# Nanobody variants against the cyclin-dependent kinases regulatory subunit

Target sequence: MGERGIYYSDKYYDDVYEYRHVHLPKELVSRVPKHRLMTEREWRALGIQQSVGWVHYMIHEPEPHVILFRRPRTDVPPTENVHSEPKSQHA

Starting nanobody, numbered sequentially like the target: EVQLVESGGGLVQPGRSLTLSCAASGSISSTDLLGWYRQAPGKQRELVAAISGSFTDYADSVKGRFTISRDNAKNSIYLQMNSLRPEDTALYYCARIQLIGSVEFYWGQGTQVTVSS

Modelled complex:
Amino acid sequence: MGERGIYYSDKYYDDVYEYRHVHLPKELVSRVPKHRLMTEREWRALGIQQSVGWVHYMIHEPEPHVILFRRPRTDVPPTENVHSEPKSQHA
Amino acid sequence: EVQLVESGGGLVQPGRSLTLSCAASGSISSTDLLGWYRQAPGKQRELVAAISGSFTDYADSVKGRFTISRDNAKNSIYLQMNSLRPEDTALYYCARIQLIGSVEFYWGQGTQVTVSS
Repeated sequence: MGERGIYYSDKYYDDVYEYRHVHLPKELVSRVPKHRLMTEREWRALGIQQSVGWVHYMIHEPEPHVILFRRPRTDVPPTENVHSEPKSQHA
Repeated sequence: EVQLVESGGGLVQPGRSLTLSCAASGSISSTDLLGWYRQAPGKQRELVAAISGSFTDYADSVKGRFTISRDNAKNSIYLQMNSLRPEDTALYYCARIQLIGSVEFYWGQGTQVTVSS
């Protein structure tokens, strides 16, 4: 346990996202909304310190002290640009 | 549909400063992540600086030297680059990343920054 009772997991990955979960100490759990996801301002106000782009994406109801975050992978950023003009493929 | 246009790159000597600009067309949500990435020859594109709402973050290699800022009225973001070093040489891309719902990335064309004595 490193920072004042807030524990930050290592990152884990799928093809698109990187993930992290954060364990809150008991005194902070009551401040977590039970039925909606937190905004960035809200989870930072709890004292969670991490870089930008993390989204509270799912409520882990069995363990409400565990906050689930994801963001687009930063180790292999996508090269897609949905508005890039491709070469024509129609005759 | 969002288009991003970078400007402000150039050739500068080490220790000098540059300001990069990125103008966005189209609607940008307050929940979007806006940022600057860079790609040096033979390397992967890496995040340099990002802004989400009022929160900013920086790559360790640029902390204290680079500052990202946002002008909502001009629909633009900026990167102030001070104390430039040769290792900052790269093609710099503005990015808009939709974080809520399906993830979408929008990239600009890039603006070259070259730091050489």

All structures and shifts in binding described here are computed by a model rather than measured.

## S54->E and F105->W

What happens to predicted binding with S54->E and F105->W is that it goes up. In CDR2, S54 only grazes target R41, whereas glutamate forms a salt bridge with it. In CDR3, tryptophan keeps phenylalanine's contacts with target P72 and P78 and adds P77 and V82, with a backbone hydrogen bond to V82. Either change could explain the gain, and both carry forward.

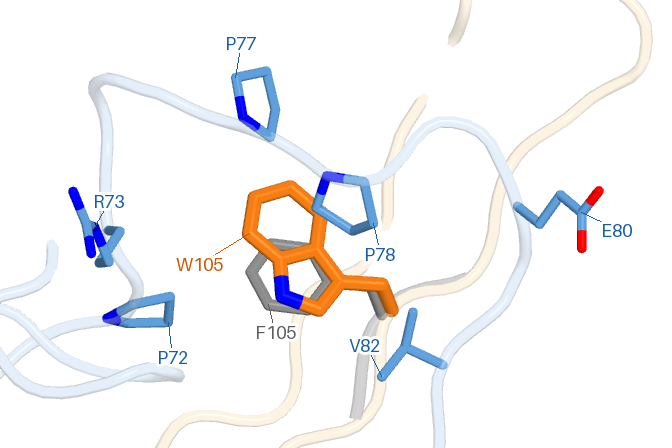
F105->W beside target P72, P77, P78 and V82, with the old side chain gray, the new one orange and target residues blue. These views use one predicted model apiece and draw its polar contacts as dashes; the discussion ignores those that don't recur across predictions.

## G101->L, S102->F and Y106->E

Next to the best design so far, the G101->L, S102->F and Y106->E mutant is predicted to bind about equally well. In CDR3, F102 settles against target S84 and E85, and E106 adds a hydrogen bond to target H83. Backbone hydrogen bonds to target Y17 and S84 disappear, perhaps cancelling those gains. None of the changes is kept.

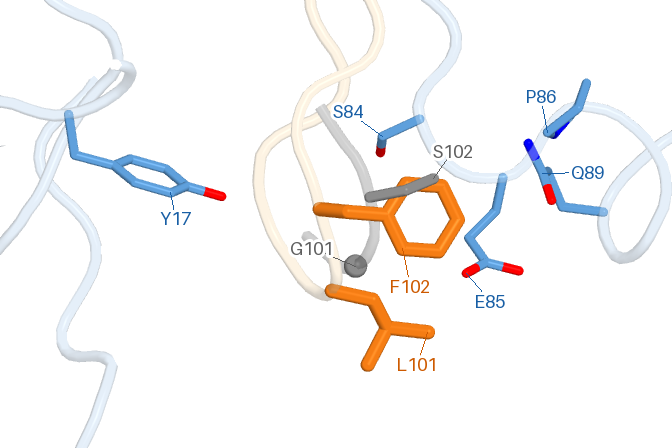
S102->F and G101->L near target Y17, S84, E85 and P86.

## S52->T and W105->V

Together, S52->T and W105->V push modelled binding upward. Threonine preserves serine's hydrogen bond to target E40 and contact with target V52. Valine gives up target P72, P77 and V82, but holds P78, reaches T79 and pairs its backbone with N81. Binder Y37 and I97 also meet target P78, so repacking may compensate for the smaller side chain. Both changes carry forward, their separate effects unknown.

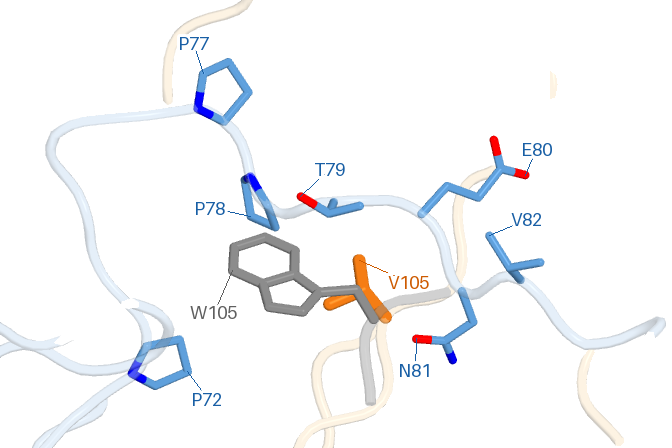
W105->V among target P72, P78, T79, N81 and V82.

## D57->W

D57->W, compared with the best design so far, is predicted to reduce affinity. This CDR2 aspartate lies against target S51 and V52, while tryptophan retains only V52. The nanobody shifts, and its F55 loses target R41. The large ring probably fits poorly against this target loop, and D57 stays.

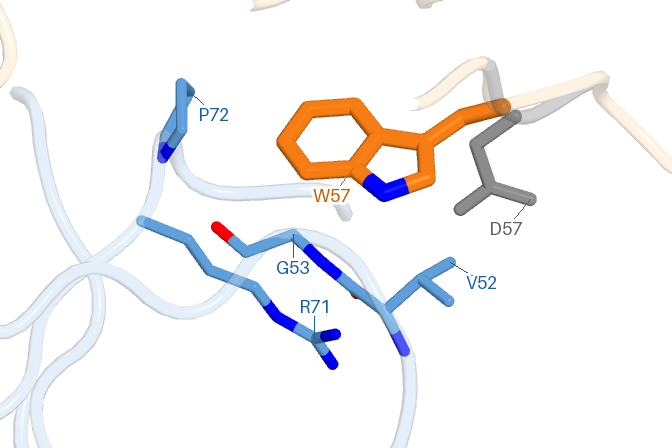
D57->W near target V52, G53, R71 and P72, with the old binder laid onto the new pose.

## L99->R, V105->A and Y106->W

My read on L99->R, V105->A and Y106->W is a large loss in predicted affinity. Arginine gains a salt bridge with target E40 but leaves target P72. Alanine loses target T79 and the backbone bond to N81, W106 finds no stable partner, and the pose moves. The new charge pair apparently cannot offset the disruption across CDR3. All three are dropped.

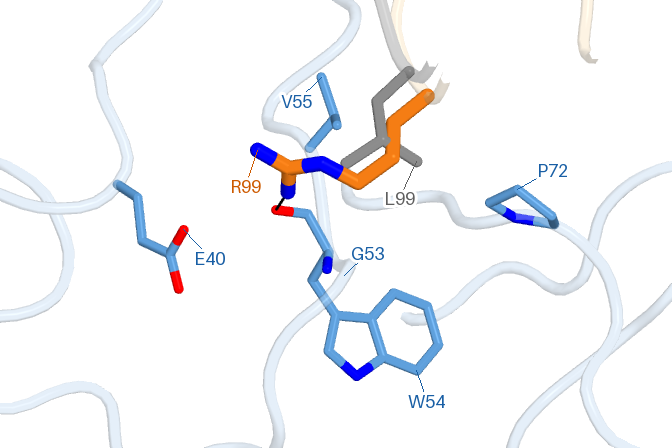
L99->R with target E40, G53, V55 and P72.

## I100->T

With I100->T, computed binding goes down. The CDR3 isoleucine rests on target V55, whereas threonine makes no lasting contact. As the only change, it suggests that this nonpolar spot needs more hydrophobic surface than a short, polar side chain offers. I100 stays.

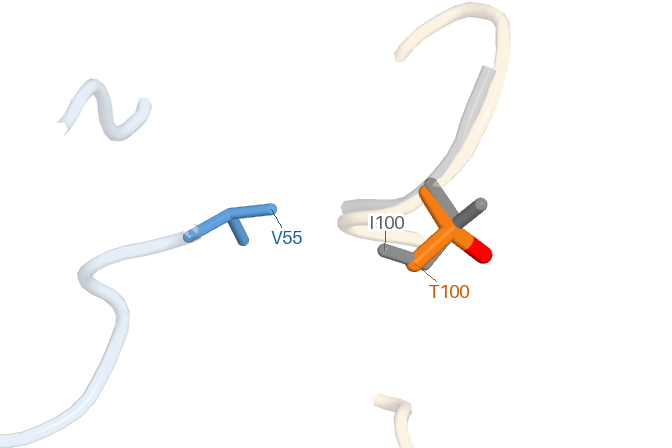
I100->T beside target V55.

## F55->D and E104->H

Next to the best design so far, the F55->D and E104->H mutant is expected to bind worse. The CDR2 phenylalanine spans E40, R41 and R44 on a target helix. Aspartate forms a salt bridge with R44 but leaves the other two, so broad coverage may matter more than charge here. Binder position 104 has no steady contact before or after. Neither change is kept.

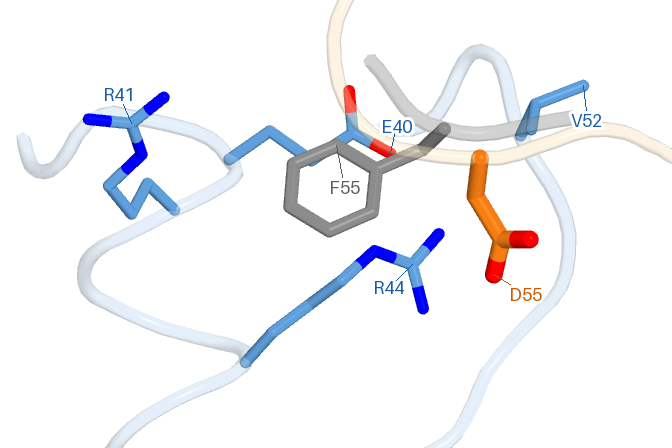
F55->D with target E40, R41, R44 and V52.

## A50->F and E104->H

A50->F and E104->H push predicted binding sharply downward. Beforehand, A50 in CDR2 just brushes target V52, and binder E104 has no stable partner. The mutant cannot be placed reliably on the target, so its contacts offer no explanation. Crowding by phenylalanine is plausible, but E104->H is never tested alone. Both are dropped.

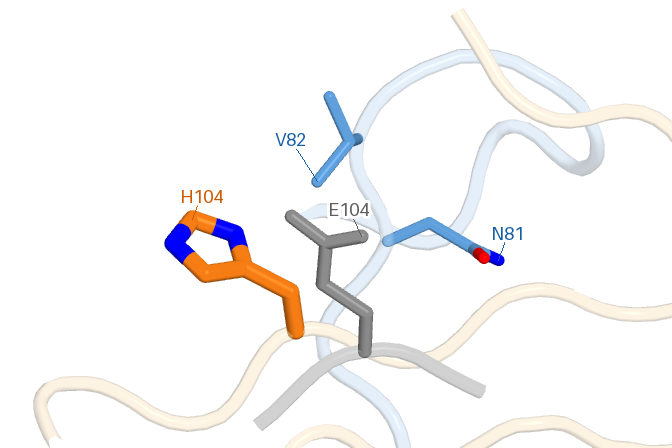
E104->H near target N81 and V82.

## V103->L

V103->L is predicted to enhance affinity over the best design so far. Both side chains at this CDR3 position touch target Y17 and P72. Elsewhere, binder Q44 gains target P77 and binder T52 loses target V52. These contacts do not clearly explain the gain, though the longer leucine may fill the space more snugly. The change carries forward.

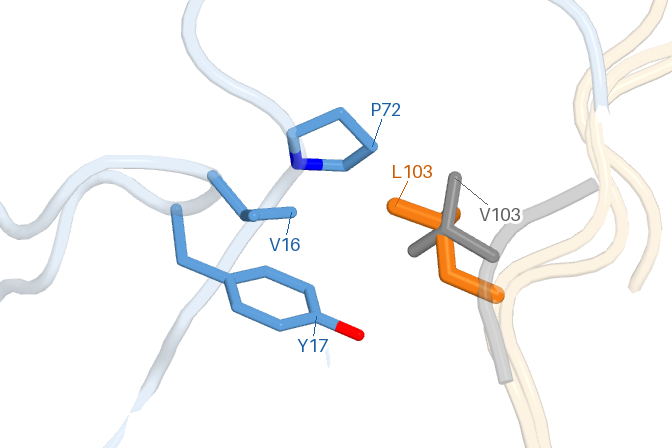
V103->L beside target V16, Y17 and P72.

## F55->Y, S102->P and V105->W

My read on F55->Y, S102->P and V105->W is a gain in predicted affinity. Tyrosine keeps the contacts with target E40, R41 and R44. Proline newly meets target S84, to which binder E104 now hydrogen-bonds, perhaps because proline stiffens CDR3. Tryptophan again covers target P72, P77, P78 and V82. Since the reverse change at 105 also accompanies a gain, tryptophan cannot take the credit alone. All three carry forward.

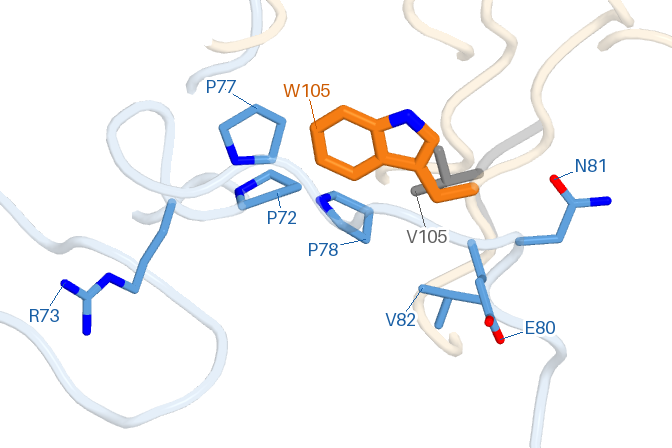
V105->W among target P72, P77, P78 and V82.

## L99->W and W105->V

What happens to modelled binding with L99->W and W105->V is that it falls steeply. In the best design so far, L99 sits against target G53 and P72, and W105 covers the target's prolines. No dependable pose emerges for the mutant. Valine at 105 is tolerated earlier, which casts suspicion on bulk at 99 without isolating it. Neither is kept.

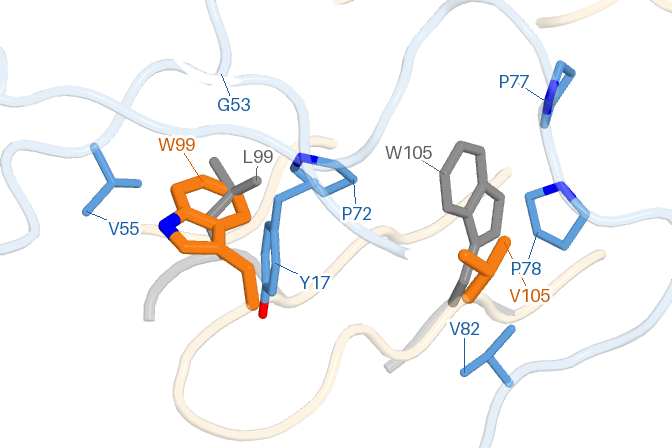
W105->V and L99->W near target G53, P72, P77 and P78, with the mutant laid onto the earlier design's pose.

## E104->L and Y106->T

Against the best design so far, the E104->L and Y106->T mutant is predicted to bind worse. Leucine touches target H83 but cannot replace glutamate's hydrogen bond to target S84. Threonine loses tyrosine's hold on H83 and only skims target N81. Losing these polar links probably loosens CDR3 along this target loop. Both are dropped.

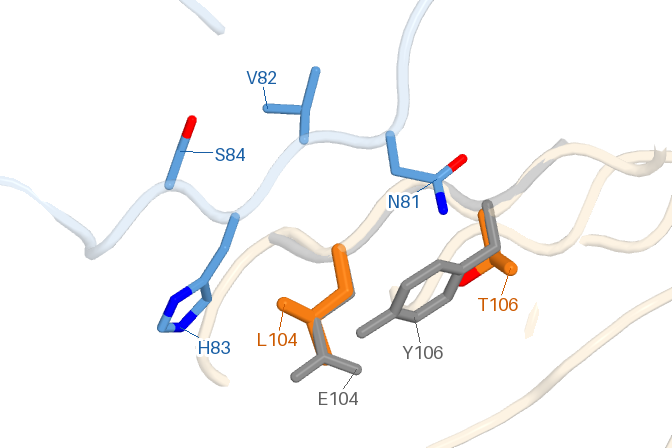
E104->L and Y106->T along target N81, V82, H83 and S84.

## L33->F and L99->V

Basically, L33->F and L99->V push computed binding downward. In CDR1, phenylalanine keeps target V52 and adds G53 and T74, while valine trades target G53 for V55. Farther away, binder Y55 loses target R41, and binder Y106 loses its hydrogen bond to target H83. The local additions may come at the expense of overall fit. Neither change is kept.

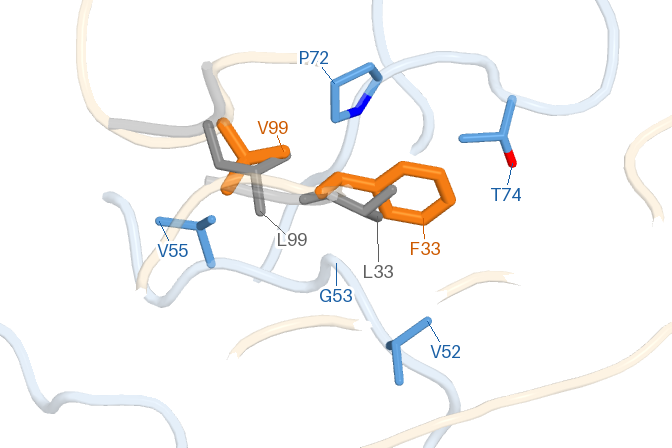
L99->V and L33->F with target V52, G53, V55, P72 and T74.

## I28->L, I100->L and L103->V

I28->L, I100->L and L103->V are predicted to reduce affinity greatly relative to the best design so far. Position 28 in CDR1 still has no steady contact, and L100 still meets target V55. V103 exchanges target V82 for Y17, and binder Y106 loses its hydrogen bond to target H83. Undoing the favorable leucine at 103 likely contributes, but the contacts do not explain so large a drop. All are discarded.

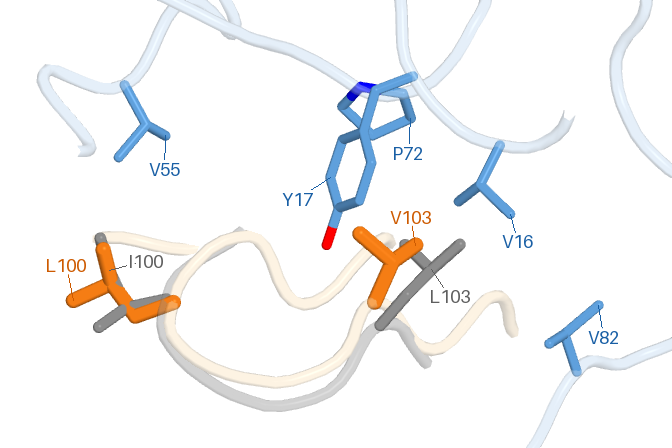
L103->V and I100->L near target Y17, V55, P72 and V82.

## Y55->F and L103->Q

My read on Y55->F and L103->Q is a loss in expected affinity. Phenylalanine covers the same target helix residues as tyrosine. Glutamine keeps target P72 but swaps V82 for V16. A polar amide probably suits these nonpolar neighbors less than leucine does, although the missing tyrosine hydroxyl could also matter. Neither is kept.

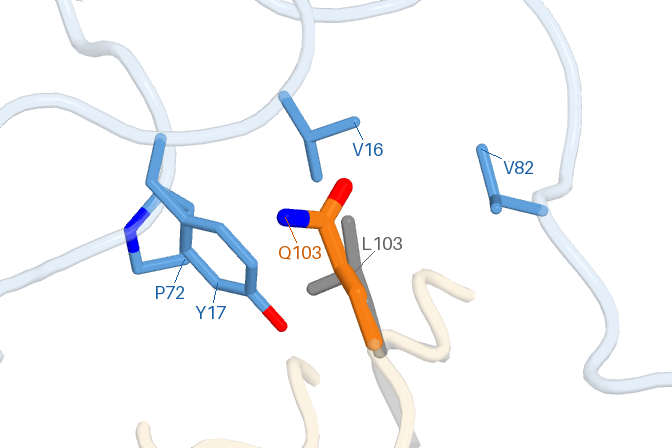
L103->Q among target V16, Y17, P72 and V82.

## L33->F, D57->V and Y106->L

With L33->F, D57->V and Y106->L, predicted binding goes far down. Binder position 33 moves from target V52 to P72, V57 loses target S51, and L106 loses target H83. CDR2 also gives up its hydrogen bond to target E40 and its ring contacts with R41 and R44. Damage in separate parts of the interface may explain the size of the fall. All are dropped.

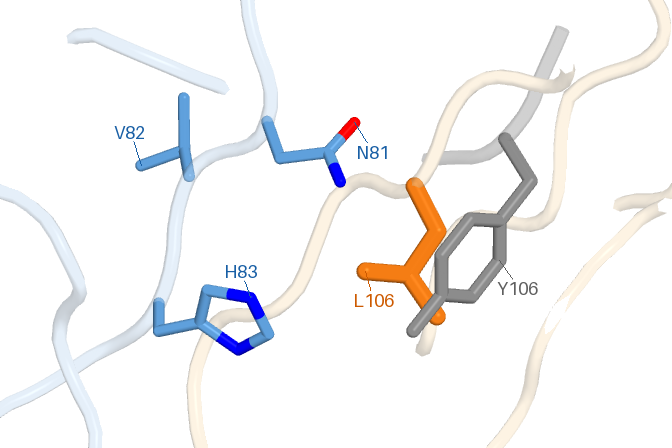
Y106->L beside target N81, V82 and H83.

## E54->D and Y55->N

Next to the best design so far, the E54->D and Y55->N mutant is modelled to bind worse. Aspartate keeps the charge but loses the salt bridge to target R41, probably because it is one carbon shorter. Asparagine hydrogen-bonds to target E40 and touches R44, yet covers less of the helix than tyrosine. Neither is kept.

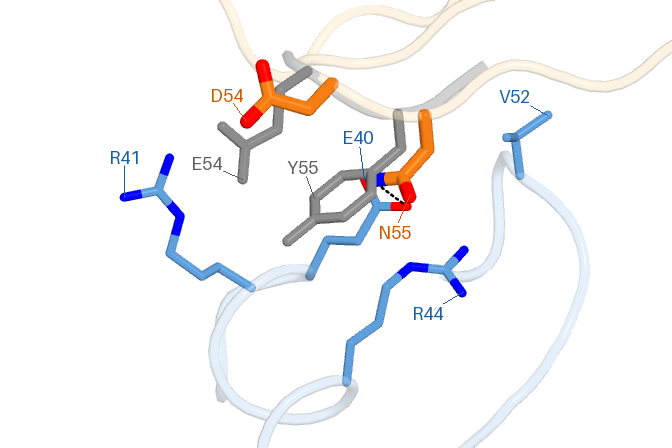
Y55->N and E54->D with target E40, R41 and R44.

## T52->K and W105->Y

T52->K and W105->Y push predicted binding steeply downward. Lysine turns the hydrogen bond with target E40 into a salt bridge. Tyrosine holds target P78 and V82 but loses P72 and P77, and binder E104 lets go of target S84. Because a smaller residue at 105 is tolerated earlier, the long lysine may be hard to accommodate, though the effects are not separated. Both are dropped.

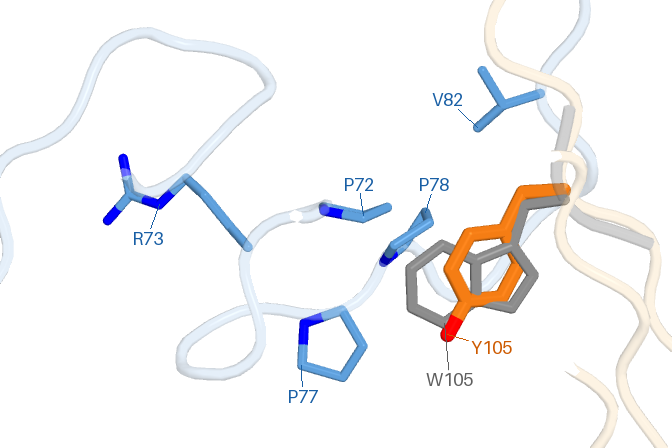
W105->Y among target P72, P77, P78 and V82.

## S52->T, S54->E, F55->Y, S102->P, V103->L and F105->W

The best design overall carries these six changes. It is predicted to bind far better than the start, with a confidently modelled interface.

Final sequence: EVQLVESGGGLVQPGRSLTLSCAASGSISSTDLLGWYRQAPGKQRELVAAITGEYTDYADSVKGRFTISRDNAKNSIYLQMNSLRPEDTALYYCARIQLIGPLEWYWGQGTQVTVSS

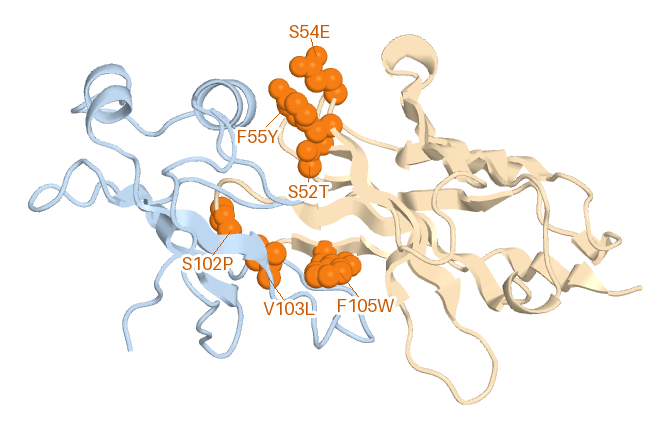
The final complex, with the target pale blue, the binder pale orange and side chains that differ from the start as orange spheres.

## What this target wants from a binder

At the target helix bearing E40, R41 and R44, the predictions favor a CDR2 with a small hydroxyl residue at 52, a glutamate at 54 and an aromatic ring at 55. Against target V52, they favor keeping binder L33 and D57.

Across target V55, P72, P77, P78 and V82, they favor a hydrophobic CDR3: leucines at 99 and 103, isoleucine at 100, and tryptophan at 105, where valine also serves in one background. Along the target loop from P78 to S84, they favor binder P102 and the hydrogen bonds made by E104, Y106 and framework W107.

The predictions disfavor extra bulk at binder 57 and a short polar residue at 100. Less certainly, since the changes come in groups, they also disfavor aromatics at 33, 50 and 99, a polar residue at 103, and new salt bridges from 52, 55 or 99 bought at the cost of existing fit.